The surface this nanobody covers is built from a C-terminal helix, the edge of a nearby strand and the adjoining loops, and it mixes acidic side chains with hydrophobic ones. It belongs to a DUF6514 family protein from Eubacteriales, and the sequence may be just one domain of that protein.

Target: MQYLYRPNECQMTFQEAGARQVYGIDCYRRDRKDAPPVAQYRDVSIDRGEMDRLADRCNRGQLDPLQLEDVILDAIL

Starting nanobody: QVQLQESGGGLVQPGGSLRLSCAASGSLFDASAAGWYRQAPGKQREPVAISRSDGTTNYAEPVKGRFTISRDNAQNKVYLQMNSLKPEDTAVYYCWLLDRAEGRFSWGQGTQVTVSS

Predicted starting complex, target first:
């Protein structure tokens, strides 16, 4: 397995909902875990489970990180 | 991070039209995709439309043929033209965009659309 996909999180403030955790997804090279992600998308969803399932699908399918943007956009539409 | 603000919502009769606007605080030239989703009270959010940077668009089945997404990069705006509105279209409409340079989604705060006979 050459790549590892993991959810990321940060806090975002919504005008009417207040502070909420929002989730995205990172792609790391397994042989360079001390390097920055080779692909990173932030603030994708307020649903942690959605990003956990997406990361799992990416890991199982050994997704090429060049395709990650399209996979995310297909998942949110 | 790009800030988004929707406008153009309101109350409209069935069969009417509205044009939603989404103003971006930054340049849309860097957006790899932009879109709209909606959420009615007590329901899960649902997708409405997406405009990708390669020029393709996709629409959710309930709105195909009635709604059109477009962009105006000169004004840094994304639009949703909504025609033949139905009561089922009643929801808060949110725009979003994906900033290619930051790898970050930006979400709007929403505008209410109410279609009532």
């Amino acid at each position: 397995m050459q790549y590892l996909y993991r959810p990321n999180e940060c806090q975002m403030t919504f005008q009417e909902a207040g502070a909420r955790q929002v989730y995205g997804i990172d792609c790391y090279r397994r042989d360079r875990k001390d390097a920055p992600p080779v692909a990173q998308y932030r603030d994708v969803s307020i649903d942690r489970g959605e990003m956990d399932r997406l990361a799992d699908r990416c890991n199982r399918g050994q997704l090429d990180p060049l395709q990650l943007e399209d996979v995310i956009l297909d998942a949110i539409l | 991070q790009v800030q988004l603000q929707e406008s153009g919502g309101g109350l409209v009769q069935p069969g009417g039209s509205l044009r939603l606007s989404c103003a971006a605080s930054g340049s849309l030239f860097d957006a790899s995709a932009a879109g709209w989703y909606r959420q009615a009270p007590g329901k899960q959010r649902e997708p409405v439309a997406i405009s990708r940077s390669d020029g393709t668009t996709n629409y959710a089945e309930p709105v195909k043929g009635r709604f059109t997404i477009s962009r105006d990069n000169a004004q840094n705006k994304v639009y949703l033209q909504m025609n033949s509105l139905k009561p089922e279209d009643t929801a808060v409409y949110y725009c979003w965009l994906l900033d290619r340079a930051e790898g970050r989604f930006s979400w709007g705060q929403g505008t209410q659309v109410t279609v009532s006979s």

All structures and outcomes here come from a structural model, so they are unverified predictions rather than measurements. Residues are numbered sequentially along each chain, without an antibody numbering scheme. Every mutation is in the binder, and each mutant is compared with the parent, meaning the best design so far.

What verdict would you give p.Asn58Arg for binding the target? Strongly favourable; predicted binding goes up by a large margin. Asn58, in CDR2, only rests against the target's final residue, Leu77. Arginine keeps that contact, hydrogen-bonds to the Leu77 backbone and forms a salt bridge with the target's Asp74. A long, positively charged side chain seems well suited to this acidic helix end. The mutant becomes the parent.

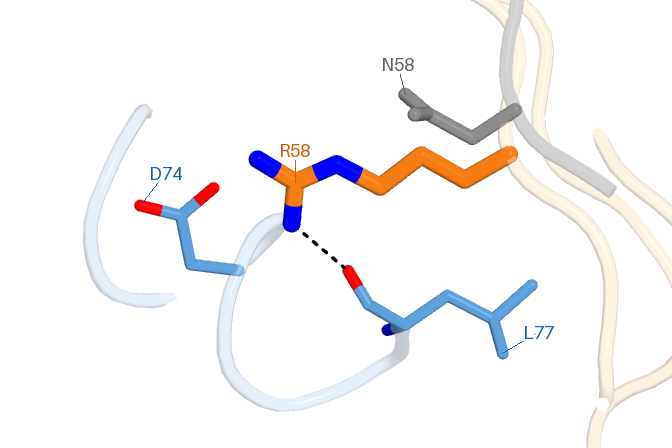
The p.Asn58Arg site with target Asp74 and Leu77, showing the old side chain in gray, the new one in orange and target residues in blue. The close-ups each come from a single predicted structure, whose polar contacts are dashed; a bond that most other predictions lack is treated as absent in the text.

Is p.Gly103His/p.Phe105Trp a stronger binder, a weaker binder or no change? A weaker binder, by prediction. Both CDR3 positions keep their backbone hydrogen bonds to the target's Arg42. His103 adds packing on the target's Tyr41, while Trp105 trades the target's Ile72 for Leu73. The larger rings may fit less comfortably between strand and helix, but their effects cannot be separated.

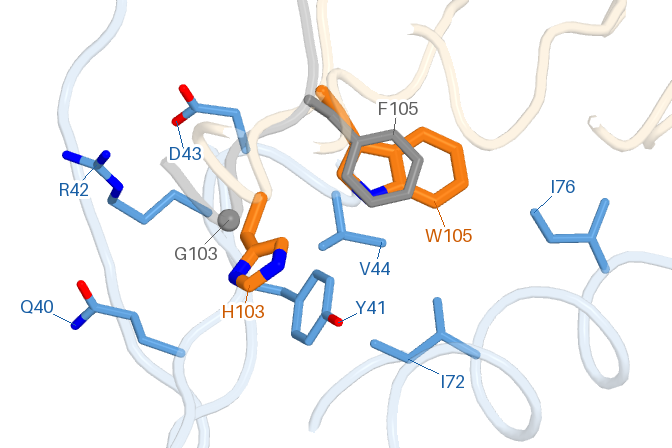
The p.Gly103His/p.Phe105Trp sites with target Gln40 to Val44, Ile72 and Ile76.

Does p.Ser32Asp weaken the interaction with the target? No, the modelled interaction is essentially unaffected, and the parent stays. Ser32 in CDR1 hydrogen-bonds to the target's Glu69. Aspartate gives up that bond and lies against Glu69, bringing two negative charges together. That this costs so little suggests the original bond contributes little.

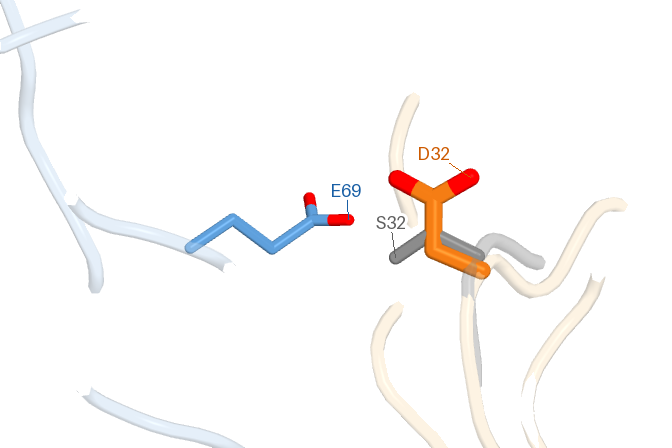
The p.Ser32Asp site with target Glu69.

Is p.Phe105Tyr likely to gain or lose affinity? It is predicted to lose a great deal. Tyrosine packs on the same target residues as phenylalanine (Asp43, Val44, Ile72 and Ile76), but the CDR3 backbone bond from this position to the target's Arg42 disappears. The added hydroxyl may be awkward to accommodate among mostly hydrophobic neighbours.

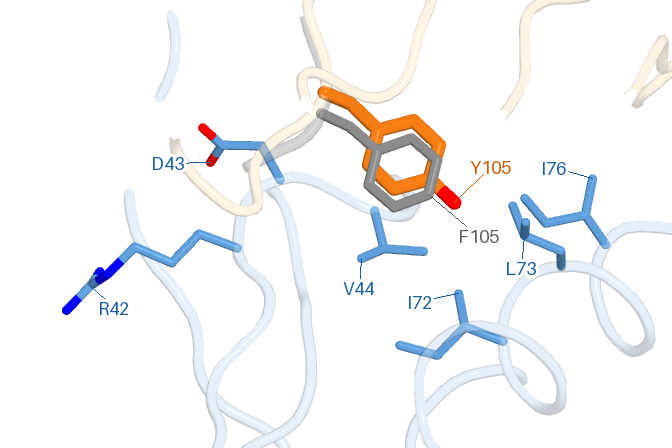
The p.Phe105Tyr site with target Arg42, Asp43, Val44, Ile72, Leu73 and Ile76.

How would you judge p.Arg58Tyr? Very unfavourable; computed binding drops sharply. Tyrosine still lies against the target's Leu77, but loses both the bond to its backbone and the salt bridge to Asp74. The binder's Tyr37, Pro47 and Ile50 also lose contacts with the helix. Bulk alone apparently cannot replace arginine's polar interactions in this part of CDR2.

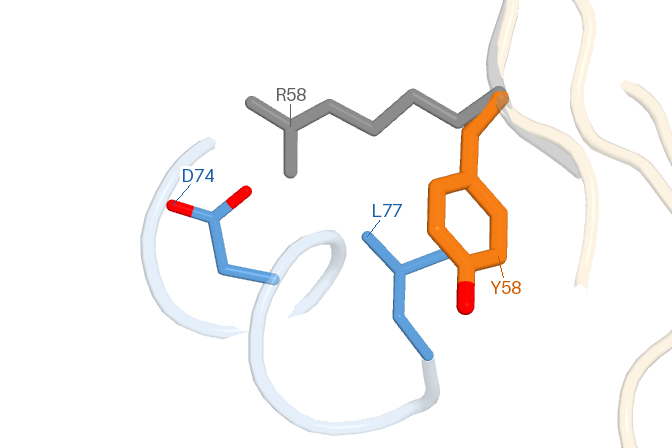
The p.Arg58Tyr site with target Asp74 and Leu77.

Where does p.Arg58Lys/p.Arg104Lys belong: stronger, weaker or unchanged? It is predicted to be a much weaker binder. Lys58 in CDR2 only grazes the target's Asp74 and Leu77. Lys104 in CDR3 keeps the salt bridge to the target's Asp43, though it no longer packs against that residue. The larger loss of contacts is at 58, hinting that arginine's reach and multiple hydrogen-bond donors matter beyond its charge, but neither mutation is tested alone.

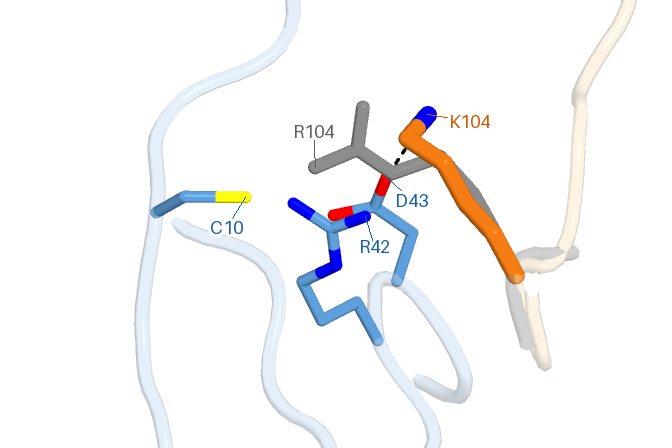
The p.Arg104Lys site with target Cys10, Arg42 and Asp43.

Does p.Phe105Val loosen the binder's hold? Yes, the model has it weakening greatly. Valine preserves the CDR3 backbone bond to the target's Arg42 and the packing on Asp43 and Val44, but no longer reaches Ile72 or Ile76 on the helix. New framework contacts with the target's Phe14 and Glu16 do not make up the difference. Lost helix packing may contribute, though contacts alone cannot establish the cause.

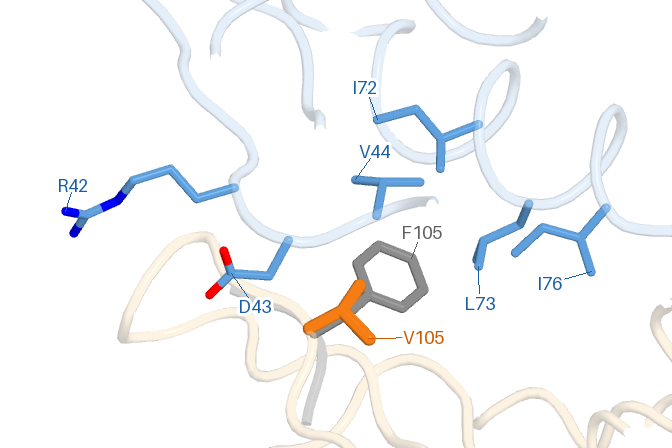
The p.Phe105Val site with target Arg42, Asp43, Val44, Ile72, Leu73 and Ile76.

Would you expect p.Arg52Lys/p.Phe105Tyr to gain or lose affinity? A large loss is predicted. Arg52 in CDR2 forms salt bridges with both Asp70 and Asp74 of the target, whereas lysine keeps only Asp74. Tyr105 retains its backbone bond to the target's Arg42 this time, but loses Ile76. Since tyrosine already fares badly alone, this pair says little about the cost of lysine.

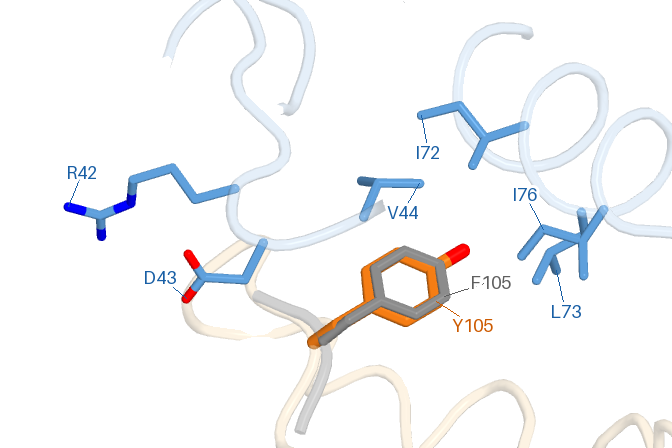
The p.Phe105Tyr site with target Arg42, Asp43, Val44, Ile72, Leu73 and Ile76.

What is the verdict on p.Ile50Leu? Neutral; predicted binding is flat, so the parent is kept. Both side chains pack on the target's Leu73 and Leu77 from CDR2, although the binder's Pro47 loses touch with the target's Ile76. This hydrophobic patch seems to accept either branching pattern.

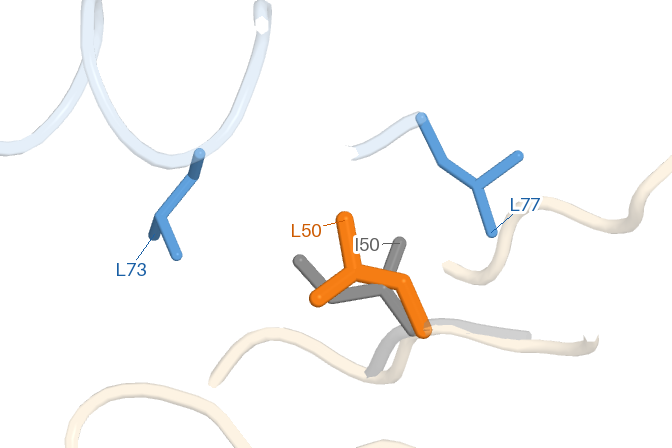
The p.Ile50Leu site with target Leu73 and Leu77.

Would you file p.Ile50Met/p.Arg52Tyr under stronger, weaker or no change? Much weaker, according to the model. In CDR2, Met50 keeps isoleucine's contacts with the target's Leu73 and Leu77. Tyr52 still packs on Leu73 but forfeits the salt bridges to Asp70 and Asp74. Leaving those acids without their positive partner is a plausible cause, although methionine could share the blame.

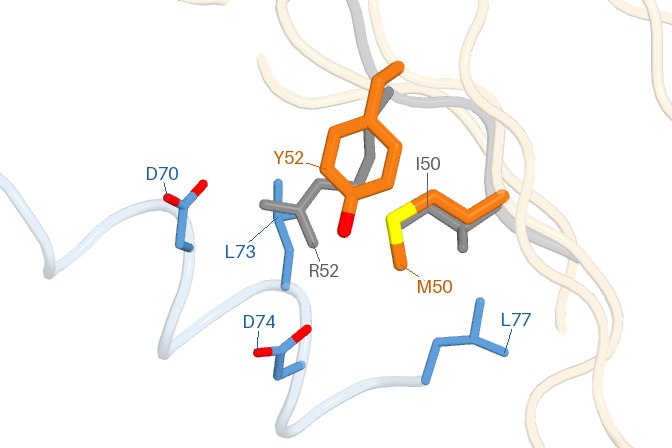
The p.Ile50Met/p.Arg52Tyr sites with target Asp70, Leu73, Asp74 and Leu77.

Does p.Gly55Asp/p.Phe105Ala weaken the interaction? No, it is predicted to tighten, and this mutant becomes the parent. Position 55 in CDR2 has no lasting contact with the target before or after. Ala105 keeps the backbone bond to the target's Arg42 but sheds all of phenylalanine's packing. Elsewhere, the binder's Ser32, Arg45 and Ile50 gain packing on the target's Glu69, Phe14 and Ile76 respectively, while a few other helix contacts go.

A small side chain might let the surfaces settle differently. Yet valine fared badly at 105, so smaller is not simply better. The contacts do not clearly explain the gain, and neither mutation can be credited alone.

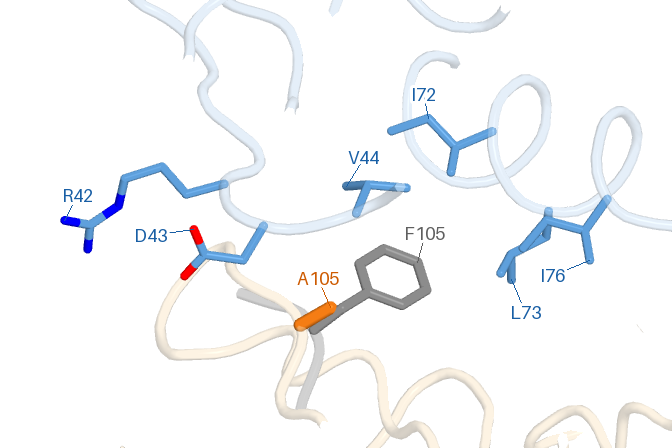
The p.Phe105Ala site with target Arg42, Asp43, Val44, Ile72, Leu73 and Ile76.

Is affinity likely to rise or fall with p.Arg58Asn/p.Ala105Phe? It is expected to fall steeply. Both positions return to their starting residues, while Asp55 stays. In this parent, Arg58 holds the target's Leu77 by packing and a backbone bond, with no Asp74 salt bridge; asparagine hardly reaches it. Phe105 regains broad packing on the target's Asp43, Val44 and helix, yet the mutant still loses. That agrees with the earlier value of Arg58, without isolating position 105.

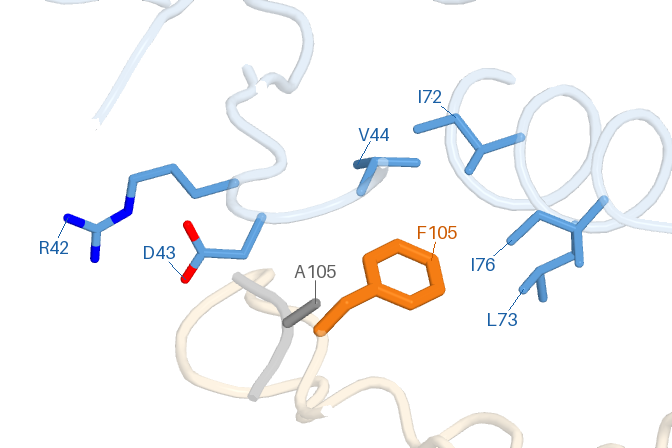
The p.Ala105Phe site with target Arg42, Asp43, Val44, Ile72, Leu73 and Ile76.

How would you rate p.Ser32Thr/p.Arg52Lys? Unfavourable; modelled binding goes down. Thr32 in CDR1 keeps the hydrogen bond to the target's Glu69 and adds packing on Leu73. Lys52 in CDR2 again pairs with the target's Asp74 but not Asp70. The missing salt bridge is the likelier culprit, since arginine's broad charged group can span two acids more easily, though threonine's part is untested.

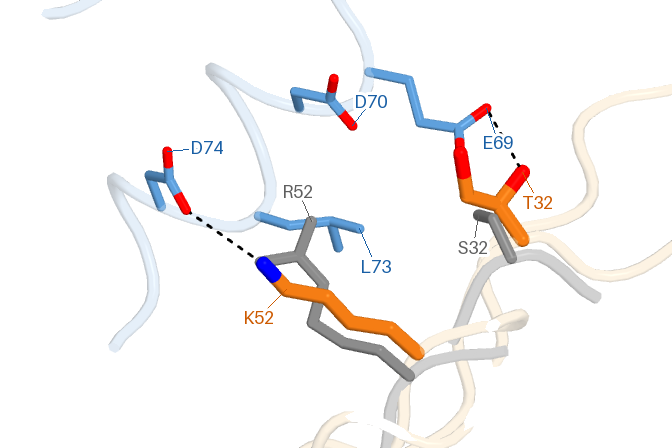
The p.Ser32Thr/p.Arg52Lys sites with target Glu69, Asp70, Leu73 and Asp74.

Stronger, weaker or the same: which describes p.Tyr59Met/p.Ala105Gln? Far weaker, in the prediction. Tyr59 in CDR2 just brushes the target's Leu77, and methionine makes no stable contact. Gln105 packs on the target's Asp43 and Ile76 and bonds to the Asp43 backbone, but loses the backbone pairing with Arg42. The binder shifts on the target, and its Ser32 lets go of Glu69. Glutamine may be pulling CDR3 out of place, though either mutation could contribute.

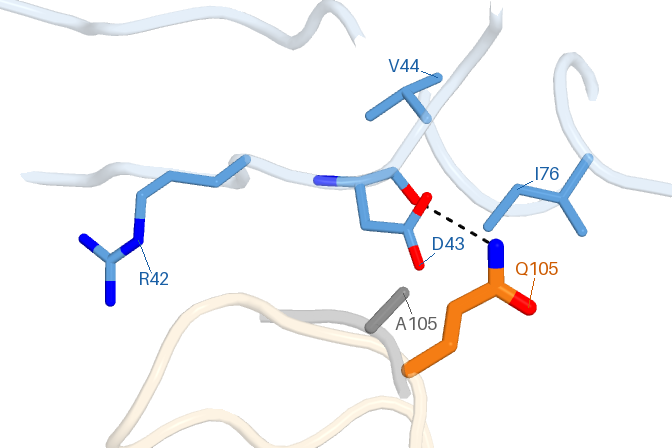
The p.Ala105Gln site with target Arg42, Asp43, Val44 and Ile76.

Does p.Asp30Ser weaken the interaction? No, predicted binding stays about level, and the parent is retained. Neither residue at this CDR1 position makes lasting contact with the target. Removing a negative charge here brings no evident benefit, probably because it lies too far from the acidic helix.

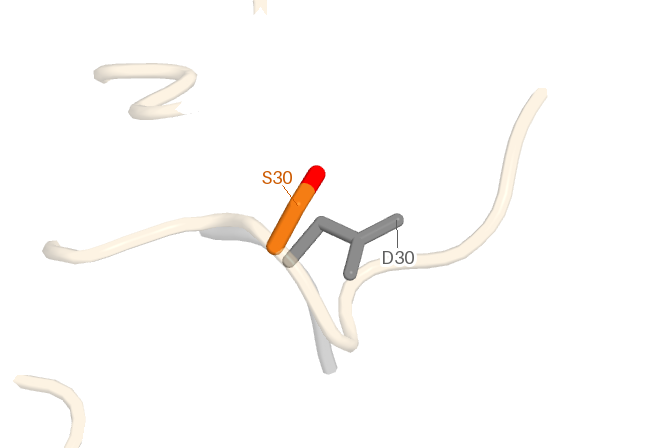
The p.Asp30Ser site, with no target residue close enough to be drawn.

Is p.Phe29Ala likely to gain or lose affinity? Likely neither; computed affinity holds, and the parent stays. This CDR1 position has no steady target contact with or without its ring, which probably explains the tolerance. The binder's Arg104 picks up packing on the target's Asp43, with no clear benefit.

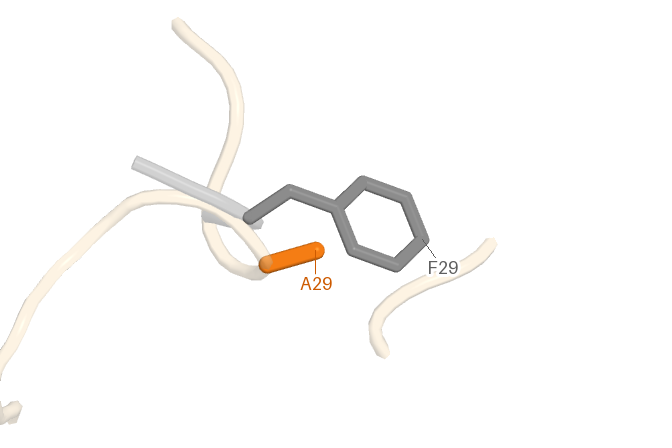
The p.Phe29Ala site, with no target residue close enough to be drawn.

The best design overall is p.Gly55Asp/p.Asn58Arg/p.Phe105Ala. It is predicted to bind far better than the starting nanobody, with moderate confidence in the modelled interface.

Final nanobody: QVQLQESGGGLVQPGGSLRLSCAASGSLFDASAAGWYRQAPGKQREPVAISRSDDTTRYAEPVKGRFTISRDNAQNKVYLQMNSLKPEDTAVYYCWLLDRAEGRASWGQGTQVTVSS

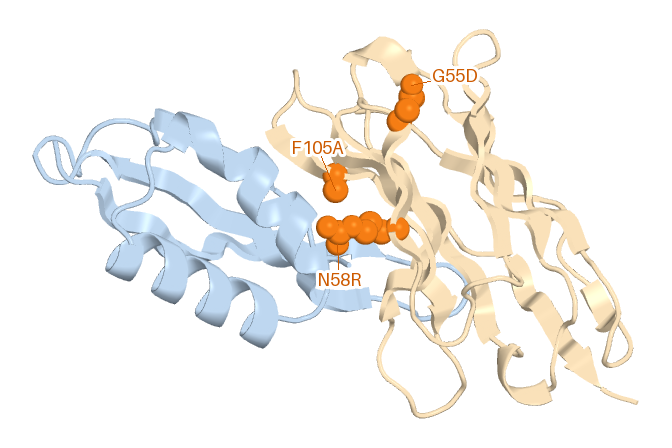
The whole final complex, with the target in pale blue, the binder in pale orange and side chains that differ from the start as orange spheres.

Against this target, the predictions favour arginines facing the acidic helix. The binder's Arg52 spans the target's Asp70 and Asp74, and its Arg58, the only isolated improvement, holds the terminal Leu77. Every mutant placing lysine or tyrosine at either position fares worse, although most carry a second mutation. The target's Leu73, Ile76 and Leu77 are met by hydrophobic packing from the binder's Ala33, Pro47, Ile50, Trp96 and Leu98, with leucine serving equally well at 50.

Along the target's strand, the favoured design pairs the backbones of binder residues 103 and 105 with Arg42, while its Arg104 forms a salt bridge with the target's Asp43. Its framework residues Arg45, Tyr94 and Trp107 cover the target's Phe14. Position 105 follows no simple size rule: the predictions favour alanine together with Asp55, and count against tyrosine and valine, as well as the pairs containing tryptophan or glutamine. Positions 29, 30 and 32 in CDR1 tolerate the single mutations tried. The main things to avoid are giving up the two CDR2 arginines and assuming that more packing at 105 means better predicted binding.